# Mutating a minibinder against MazG

The starting design was an 82-residue helical minibinder, modelled with its first two helices and their connecting loop against MazG nucleotide pyrophosphohydrolase from Bacteria candidate phyla.

Target: MRNMIKITISGSFRKHLAEVIQIIDKFEKLGVSVLSPKFIKPKNPGAEFVLFEGEDTASPKILEDRHLEIIRQSDALYIVDPDGYVGNSAVMEIGFALALGKPVFSKCQPTEFILSQTGYVKTASVRGVVALLKNAGGR

Starting binder: MTREQVLDLIREVQRQLVAILTQDWSDAEAEALLGARRESLAEIRREGAGDPELRRQGREAERDYRRVEPEVRRRARRRARQ

Predicted starting complex, target first:
């Protein structure tokens, strides 16, 4: 029985949505399930908390609680940070994933000082993440 | 793939090669990352074949790979002997 690798993606949907969409596509083409974000068409582009069409609520708290629960269900958290920018909510989500023992990877080296100095988030491409998770017994 | 997507993949390979040498990866992880990069280089070669600039940048990434691969292998051999 095949176990599908499950990934959550975090990043600035205000600043980097196009890159997030590309990364979702790359993971899905490799047979990886991207559990969140589930929708990618924004209602309010440019806002600090982006709301997507298709969501059944506009509550930031409910949507964030869902995202955190989906991180719990995932094999890893992937950060889309093409310029190294990691926003405050993503830093919180990283901390949550690390506390659960989930590996955290990023597209680029984060510029946030603590992340850059600790190695808590390591740089890997989509193909790299898939290779790492298959090797680590994510069977 | 678009030209931009091929360029992004080239940059991605180069970033990953730097990260393999500079971040704290186990030998098994570094080997897995190298394998994934070899696959990316093959894709870059195929998708960039008709564009001289993409071929040039792809060859640069291939040269970077050839510099990094022996170092990863050497680190693994040293640790295996200890």
């Amino acid at each position: 029985m095949r176990n599908m690798i499950k990934i959550t993606i975090s990043g600035s949907f205000r600043k980097h949505l196009a890159e997030v969409i590309q990364i979702i596509d790359k993971f899905e083409k490799l047979g990886v399930s991207v559990l969140s974000p589930k929708f990618i068409k924004p209602k309010n582009p440019g806002a600090e908390f982006v709301l997507f069409e298709g969501e059944d609520t506009a509550s930031p708290k409910i949507l964030e609680d869902r995202h955190l629960e989906i991180i719990r269900q995932s094999d890893a958290l992937y950060i889309v940070d093409p310029d190294g920018y990691v926003g405050n909510s993503a830093v919180m989500e990283i901390g949550f994933a690390l506390a659960l023992g989930k590996p955290v990877f990023s597209k680029c080296q984060p510029t946030e000082f603590i992340l850059s100095q600790t190695g808590y988030v390591k740089t890997a491409s989509v193909r790299g993440v898939v290779a790492l998770l298959k090797n680590a017994g994510g069977r | 793939m678009t030209r931009e997507q091929v360029l992004d993949l080239i940059r991605e390979v180069q970033r990953q090669l730097v990260a393999i040498l500079t971040q704290d990866w186990s030998d098994a992880e570094a080997e897995a990352l190298l394998g994934a990069r070899r696959e990316s280089l093959a894709e870059i070669r195929r998708e960039g074949a008709g564009d001289p600039e993409l071929r040039r940048q792809g060859r640069e990434a291939e040269r970077d790979y050839r510099r990094v691969e022996p170092e990863v292998r050497r680190r693994a051999r040293r640790r295996a002997r200890q």

Helix 1 and the binder's loop followed the target loop from Lys122 to Ser125, while helix 2 met the target helix carrying Arg127 and Leu132. All structures and binding changes here were computed, not measured.

## Round 1: Asp24Glu/Trp25Gln

Binder Asp24 hydrogen-bonded through its backbone to target Lys122, and Trp25 rested against target Phe105, Lys122 and Leu132. My reading of the prediction was that this pair greatly weakened binding. No reliable pose emerged, possibly because glutamine could not cover that largely hydrophobic patch.

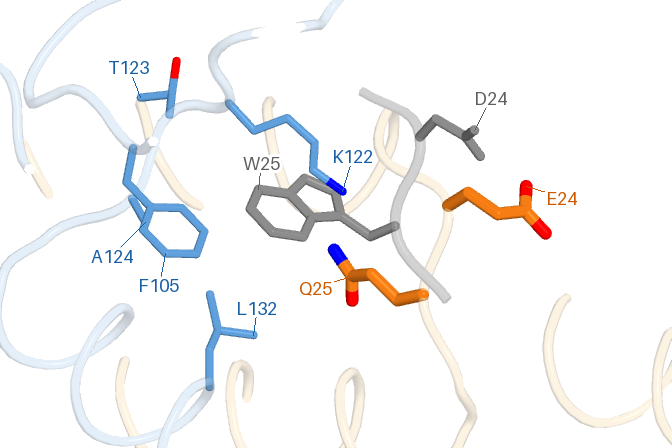
Trp25Gln/Asp24Glu overlaid on the earlier pose near target Phe105, Lys122 and Leu132, with old side chains gray, new ones orange and target residues blue. Here and below, any dashes link polar atoms that lie close in one sampled model; some don't hold up in repeat predictions, and the text doesn't count them.

## Round 2: Glu12Met/Gln16Leu/Ala28Gln

Binder Glu12 formed a salt bridge with target Lys26, Gln16 hydrogen-bonded to the backbone of target Thr123 and Ser125, and Ala28 grazed target Asn135. Against the current lead, the variant was predicted to be a far poorer binder. Its placement was uncertain. Leucine's side chain cannot hydrogen-bond, which may have contributed.

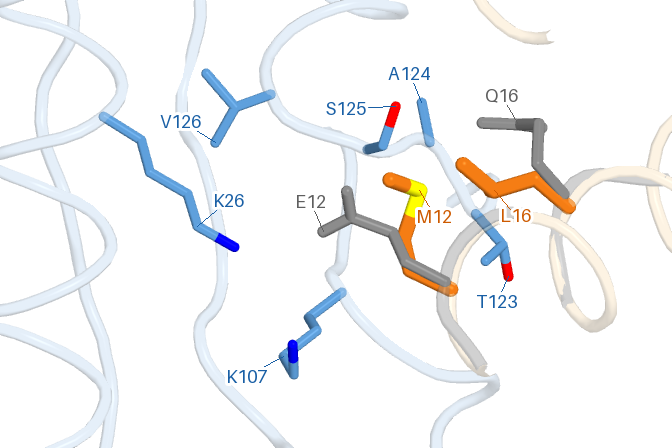
Gln16Leu/Glu12Met overlaid on the earlier pose near target Lys26, Thr123 and Ser125.

## Round 3: Glu12Ser/Gln23His/Glu43Asp

Binder Glu12 and Glu43 paired with target Lys26 and Arg127 respectively, and Gln23 hydrogen-bonded to target Thr123. Following these mutations, the complex showed severely impaired predicted binding. It had no dependable pose, perhaps because the replacements lacked the reach or geometry for those polar contacts.

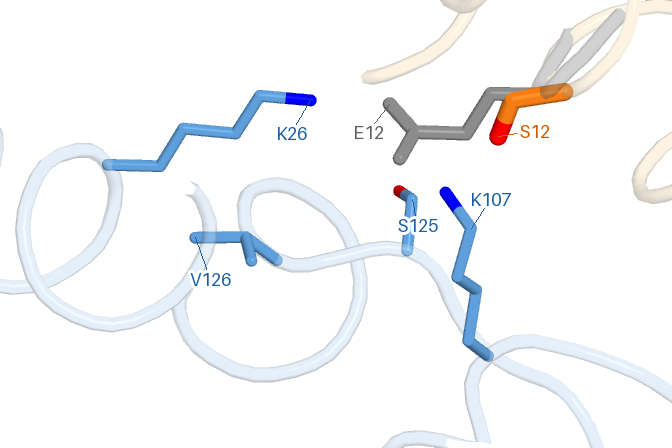
Glu12Ser overlaid on the earlier pose near target Lys26 and Ser125.

## Round 4: Glu69Arg

Binder Glu69, on helix 3, had no steady target contact. Going by the model, I expected this mutation to strengthen binding, and it became the current lead. Arg69 also stayed off the target. Binder Glu39 gained packing against target Arg127, but the contacts did not explain this distant effect.

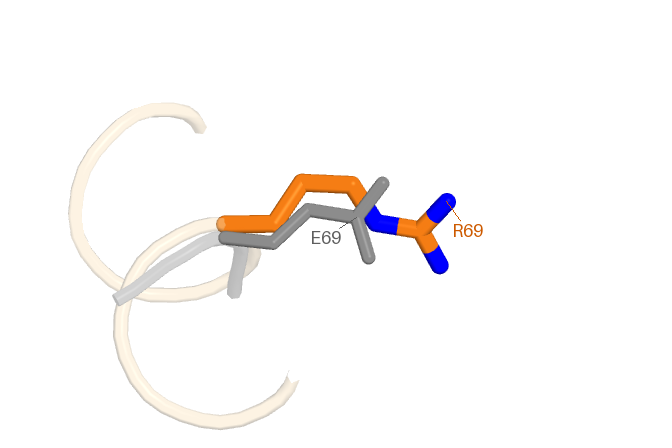
Glu69Arg, with no target residue close enough to draw.

## Round 5: Gln16Ile/Gln23Glu

Both binder glutamines hydrogen-bonded to the backbone of target Thr123. The pair was predicted to leave the binder much poorer than the current lead. No convincing pose remained. Neither isoleucine nor charged glutamate has a side-chain donor for backbone carbonyls, a plausible cause.

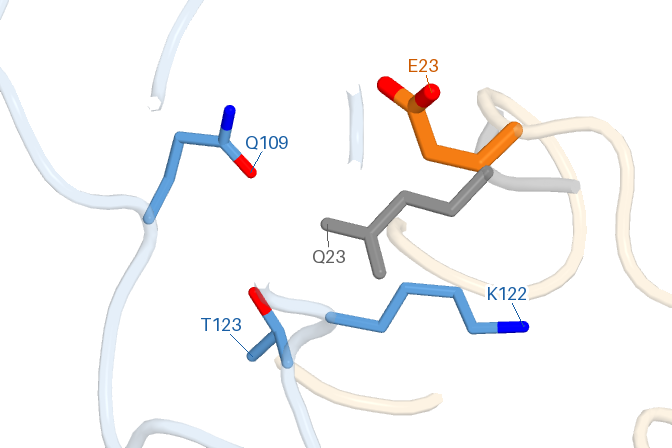
Gln23Glu overlaid on the earlier pose near target Gln109, Lys122 and Thr123.

## Round 6: Gln16Arg/Glu39Leu/Glu43Lys

Binder Gln16 held the target loop, while Glu39 and Glu43 formed salt bridges with target Arg127. After these mutations, computed binding fell sharply. The pose was unresolved, but removing both acids and putting lysine near an arginine probably hurt, as might the extra bulk at position 16.

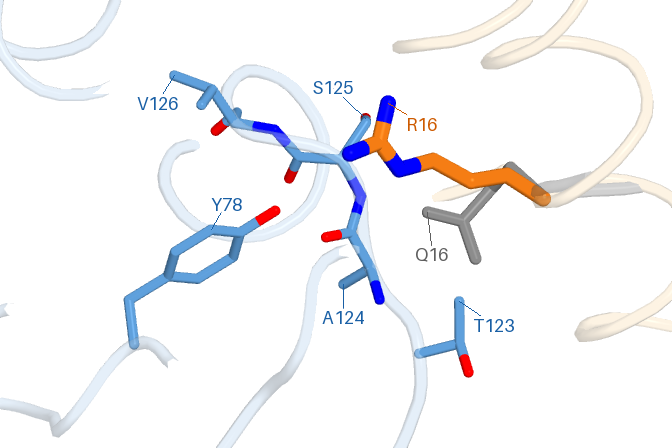
Gln16Arg overlaid on the earlier pose near target Tyr78, Thr123 and Ser125.

## Round 7: Gly35Ala/Ser40Asp

On binder helix 2, Gly35 had no lasting contact and Ser40 only brushed target Arg127. My guess from the model was stronger binding, and both mutations were carried forward. Asp40 formed a salt bridge with Arg127, and binder Glu12 gained one with target Lys107. Alanine may also have steadied the helix, so the credit could not be assigned.

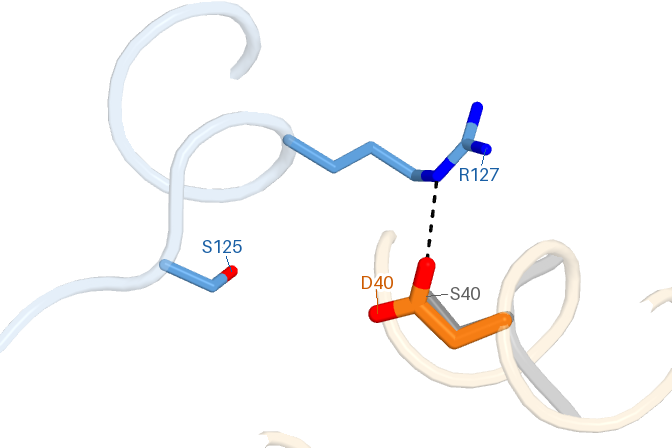
Ser40Asp beside target Ser125 and Arg127.

## Round 8: Ala30Ile/Ala36Gly

Binder Ala30 made no steady contact, while Ala36 lay against target Arg127. Predicted binding was about level with the current lead, which stayed. Neither new residue engaged the target. Gains elsewhere may have offset losses: binder Glu12, for example, traded target Lys107 for Arg127.

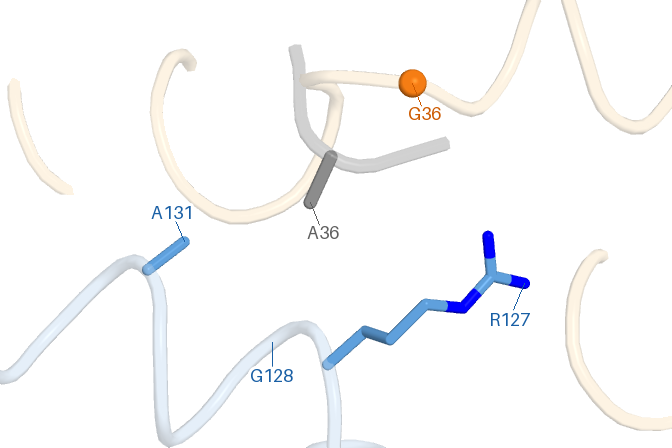
Ala36Gly beside target Arg127, Gly128 and Ala131.

## Round 9: Glu39Gln

Binder Glu39 packed against target Arg127 and paired with its charge. Following the mutation, the modelled complex showed impaired binding. Gln39 kept the packing but replaced the salt bridge with a hydrogen bond. Since the two side chains are similar in size, the charge itself probably mattered.

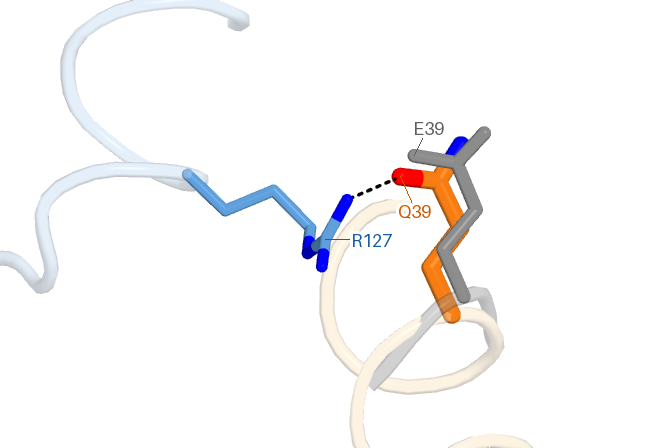
Glu39Gln beside target Arg127.

## Round 10: Ala30Ile/Arg67Glu/Pro70Ala

None of these binder residues, on helices 2 and 3, consistently touched the target. I took the prediction to mean much weaker binding. There was no trustworthy pose, and the earlier contacts offered no explanation.

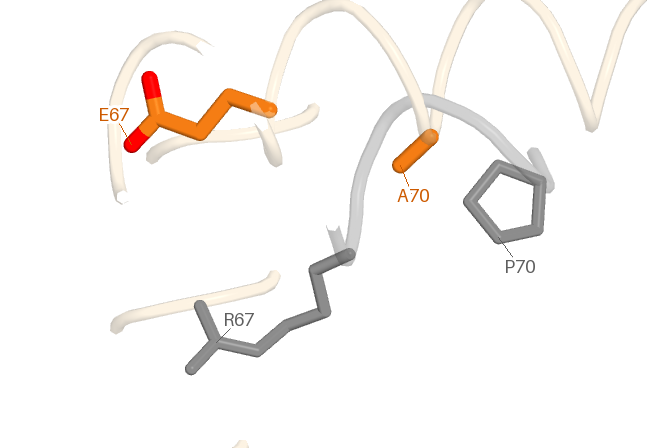
Arg67Glu/Pro70Ala overlaid on the earlier pose, with no target residue near enough to draw.

## Round 11: Gln16Asn/Ala19Gln/Ala32Gln

Binder Gln16 and Ala19 met the target loop around Thr123, and Ala32 skimmed target Ala131 and Asn135. Against the current lead, the binder was predicted to be essentially unchanged, and the mutations were dropped. Asn16 hydrogen-bonded to the backbone of target Gln109, Gln19 packed against target Gln109 and Thr123, and Gln32 hydrogen-bonded to target Ala131 and Asn135. These contacts may have compensated for losing Gln16's bonds.

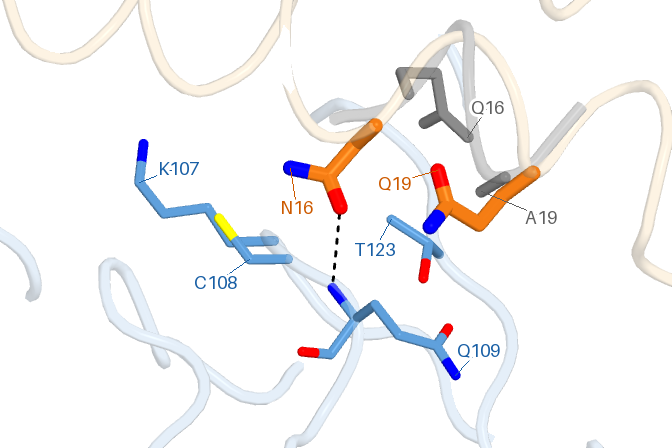
Gln16Asn/Ala19Gln near target Cys108, Gln109 and Thr123, with the old binder overlaid on the new pose.

## Round 12: Glu12Gln/Gln16Val/Trp25Ser

Binder Glu12 paired with target Lys26 and Lys107, Gln16 bonded to the target loop, and Trp25 covered target Phe105 and Leu132. With these mutations, computed binding deteriorated greatly. The binder could not be placed reliably, plausibly because charge, hydrogen bonding and aromatic surface were removed together.

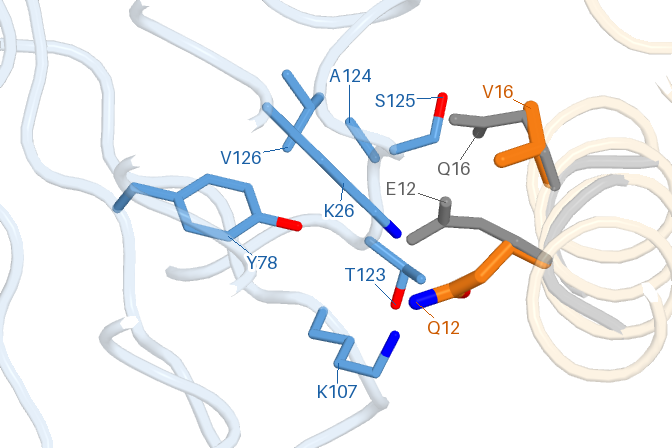
Glu12Gln/Gln16Val overlaid on the earlier pose near target Lys26, Lys107 and Thr123.

## Round 13: Trp25Leu/Asp40Ser

Binder Trp25 occupied the target's Phe105 patch, and Asp40 paired with target Arg127. My expectation from the model was far weaker binding. No clear pose emerged. Serine had been tolerated at position 40 earlier, so I suspected the smaller leucine, though it was not tested alone.

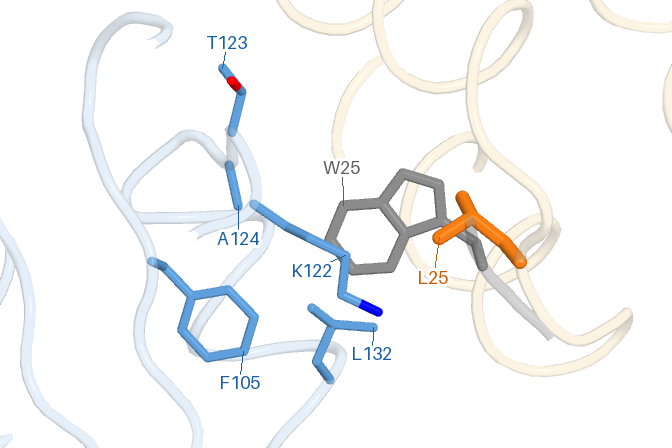
Trp25Leu overlaid on the earlier pose near target Phe105, Lys122 and Leu132.

## Round 14: Ala30Ile/Ala36Gly/Arg37Ala

Binder Ala30 had no steady partner, Ala36 touched target Arg127, and Arg37 hydrogen-bonded to target Ser125. This set was predicted to give a better binder than the current lead, and replaced it. The new residues made little contact, but binder Glu12 gained a hydrogen bond to the backbone of target Val126 while losing its bridge to Lys107. Only Arg37Ala distinguished this from round 8, so it apparently helped in this background, perhaps by removing bulk and positive charge near target Arg127.

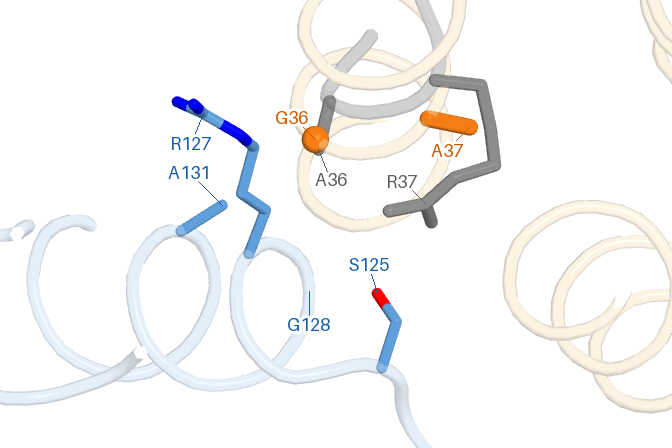
Ala36Gly/Arg37Ala beside target Ser125, Arg127 and Ala131.

## Round 15: Glu12Met

Binder Glu12 contacted target Lys26, Ser125 and Val126. Following the mutation, modelled binding was about unchanged, and the current lead stayed. Met12 packed against target Lys107 and Ser125, while binder Asp40 picked up a salt bridge with Lys26, possibly compensating.

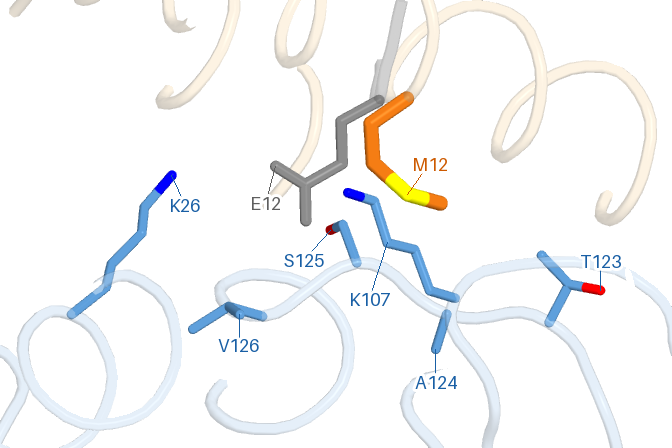
Glu12Met beside target Lys26, Lys107 and Ser125.

## Round 16: Arg15Phe/Asp24Glu

Binder Arg15 touched target Cys108 and bonded to the backbone of Lys107, while Asp24's backbone bonded to target Lys122. I read the prediction as a large loss of binding. Glu24 kept its bond, but Phe15 settled on target Thr123 through Ser125, and binder Gln16 and Ala19 lost contacts there. The ring may have crowded them out.

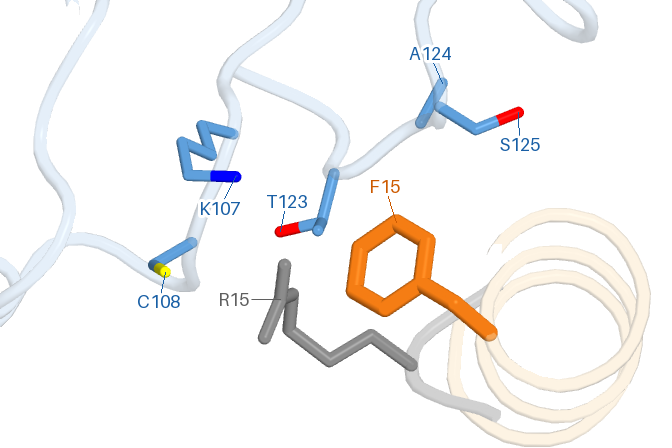
Arg15Phe beside target Lys107, Cys108 and Thr123 through Ser125.

## Round 17: Glu12Gln/Ala19Gly/Glu43Arg

Binder Glu12 and Glu43 paired with target Lys26 and Arg127 respectively, and Ala19 touched target Thr123. Relative to the current lead, the variant was predicted to bind far more poorly. Gln12 hydrogen-bonded to target Lys107, Gly19 lost contact, and Arg43 sat near target Arg127. Charge repulsion and lost packing were both plausible causes.

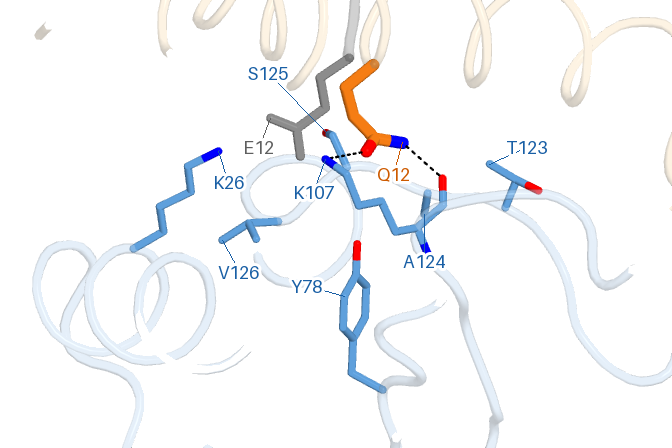
Glu12Gln beside target Lys26, Lys107 and Ser125.

## Round 18: Arg15Gln

Binder Arg15 bonded to the backbone of target Lys107 but also lay near its positive charge. After the mutation, computed binding was much the same, and it was not kept. Gln15 only grazed target Lys107 and Cys108, so reduced repulsion may have balanced the lost contact.

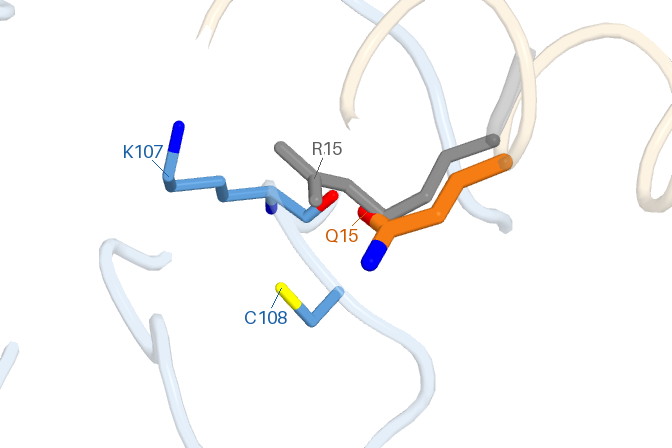
Arg15Gln beside target Lys107 and Cys108.

## What this target wants

The best design came from round 14 and was predicted to bind far better than the start. It carried Ala30Ile/Gly35Ala/Ala36Gly/Arg37Ala/Ser40Asp/Glu69Arg.

Final binder: MTREQVLDLIREVQRQLVAILTQDWSDAEIEALLAGAREDLAEIRREGAGDPELRRQGREAERDYRRVRPEVRRRARRRARQ

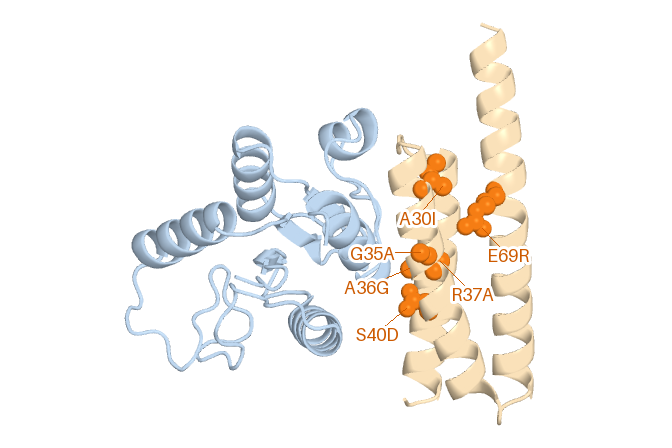
The final complex, with the target pale blue, the binder pale orange and mutated side chains as orange spheres.

The predictions favored acids at binder positions 39, 40 and 43 around target Arg127, with the cleanest evidence for Glu39, and alanine over arginine at 37. They also favored hydrogen-bonding amides at binder positions 16 and 23 along the target backbone, and tryptophan at 25 over target Phase105 and Leu132, although that evidence came from combined mutations. Binder position 12 tolerated methionine, and 15 tolerated glutamine.

The combinations to avoid, by these predictions, put positive charge at binder position 43, shrank Trp25, removed the amide at 16 or 23, or placed phenylalanine at 15. Helix 3 also deserved care, since mutations there moved predicted binding in both directions from outside the interface.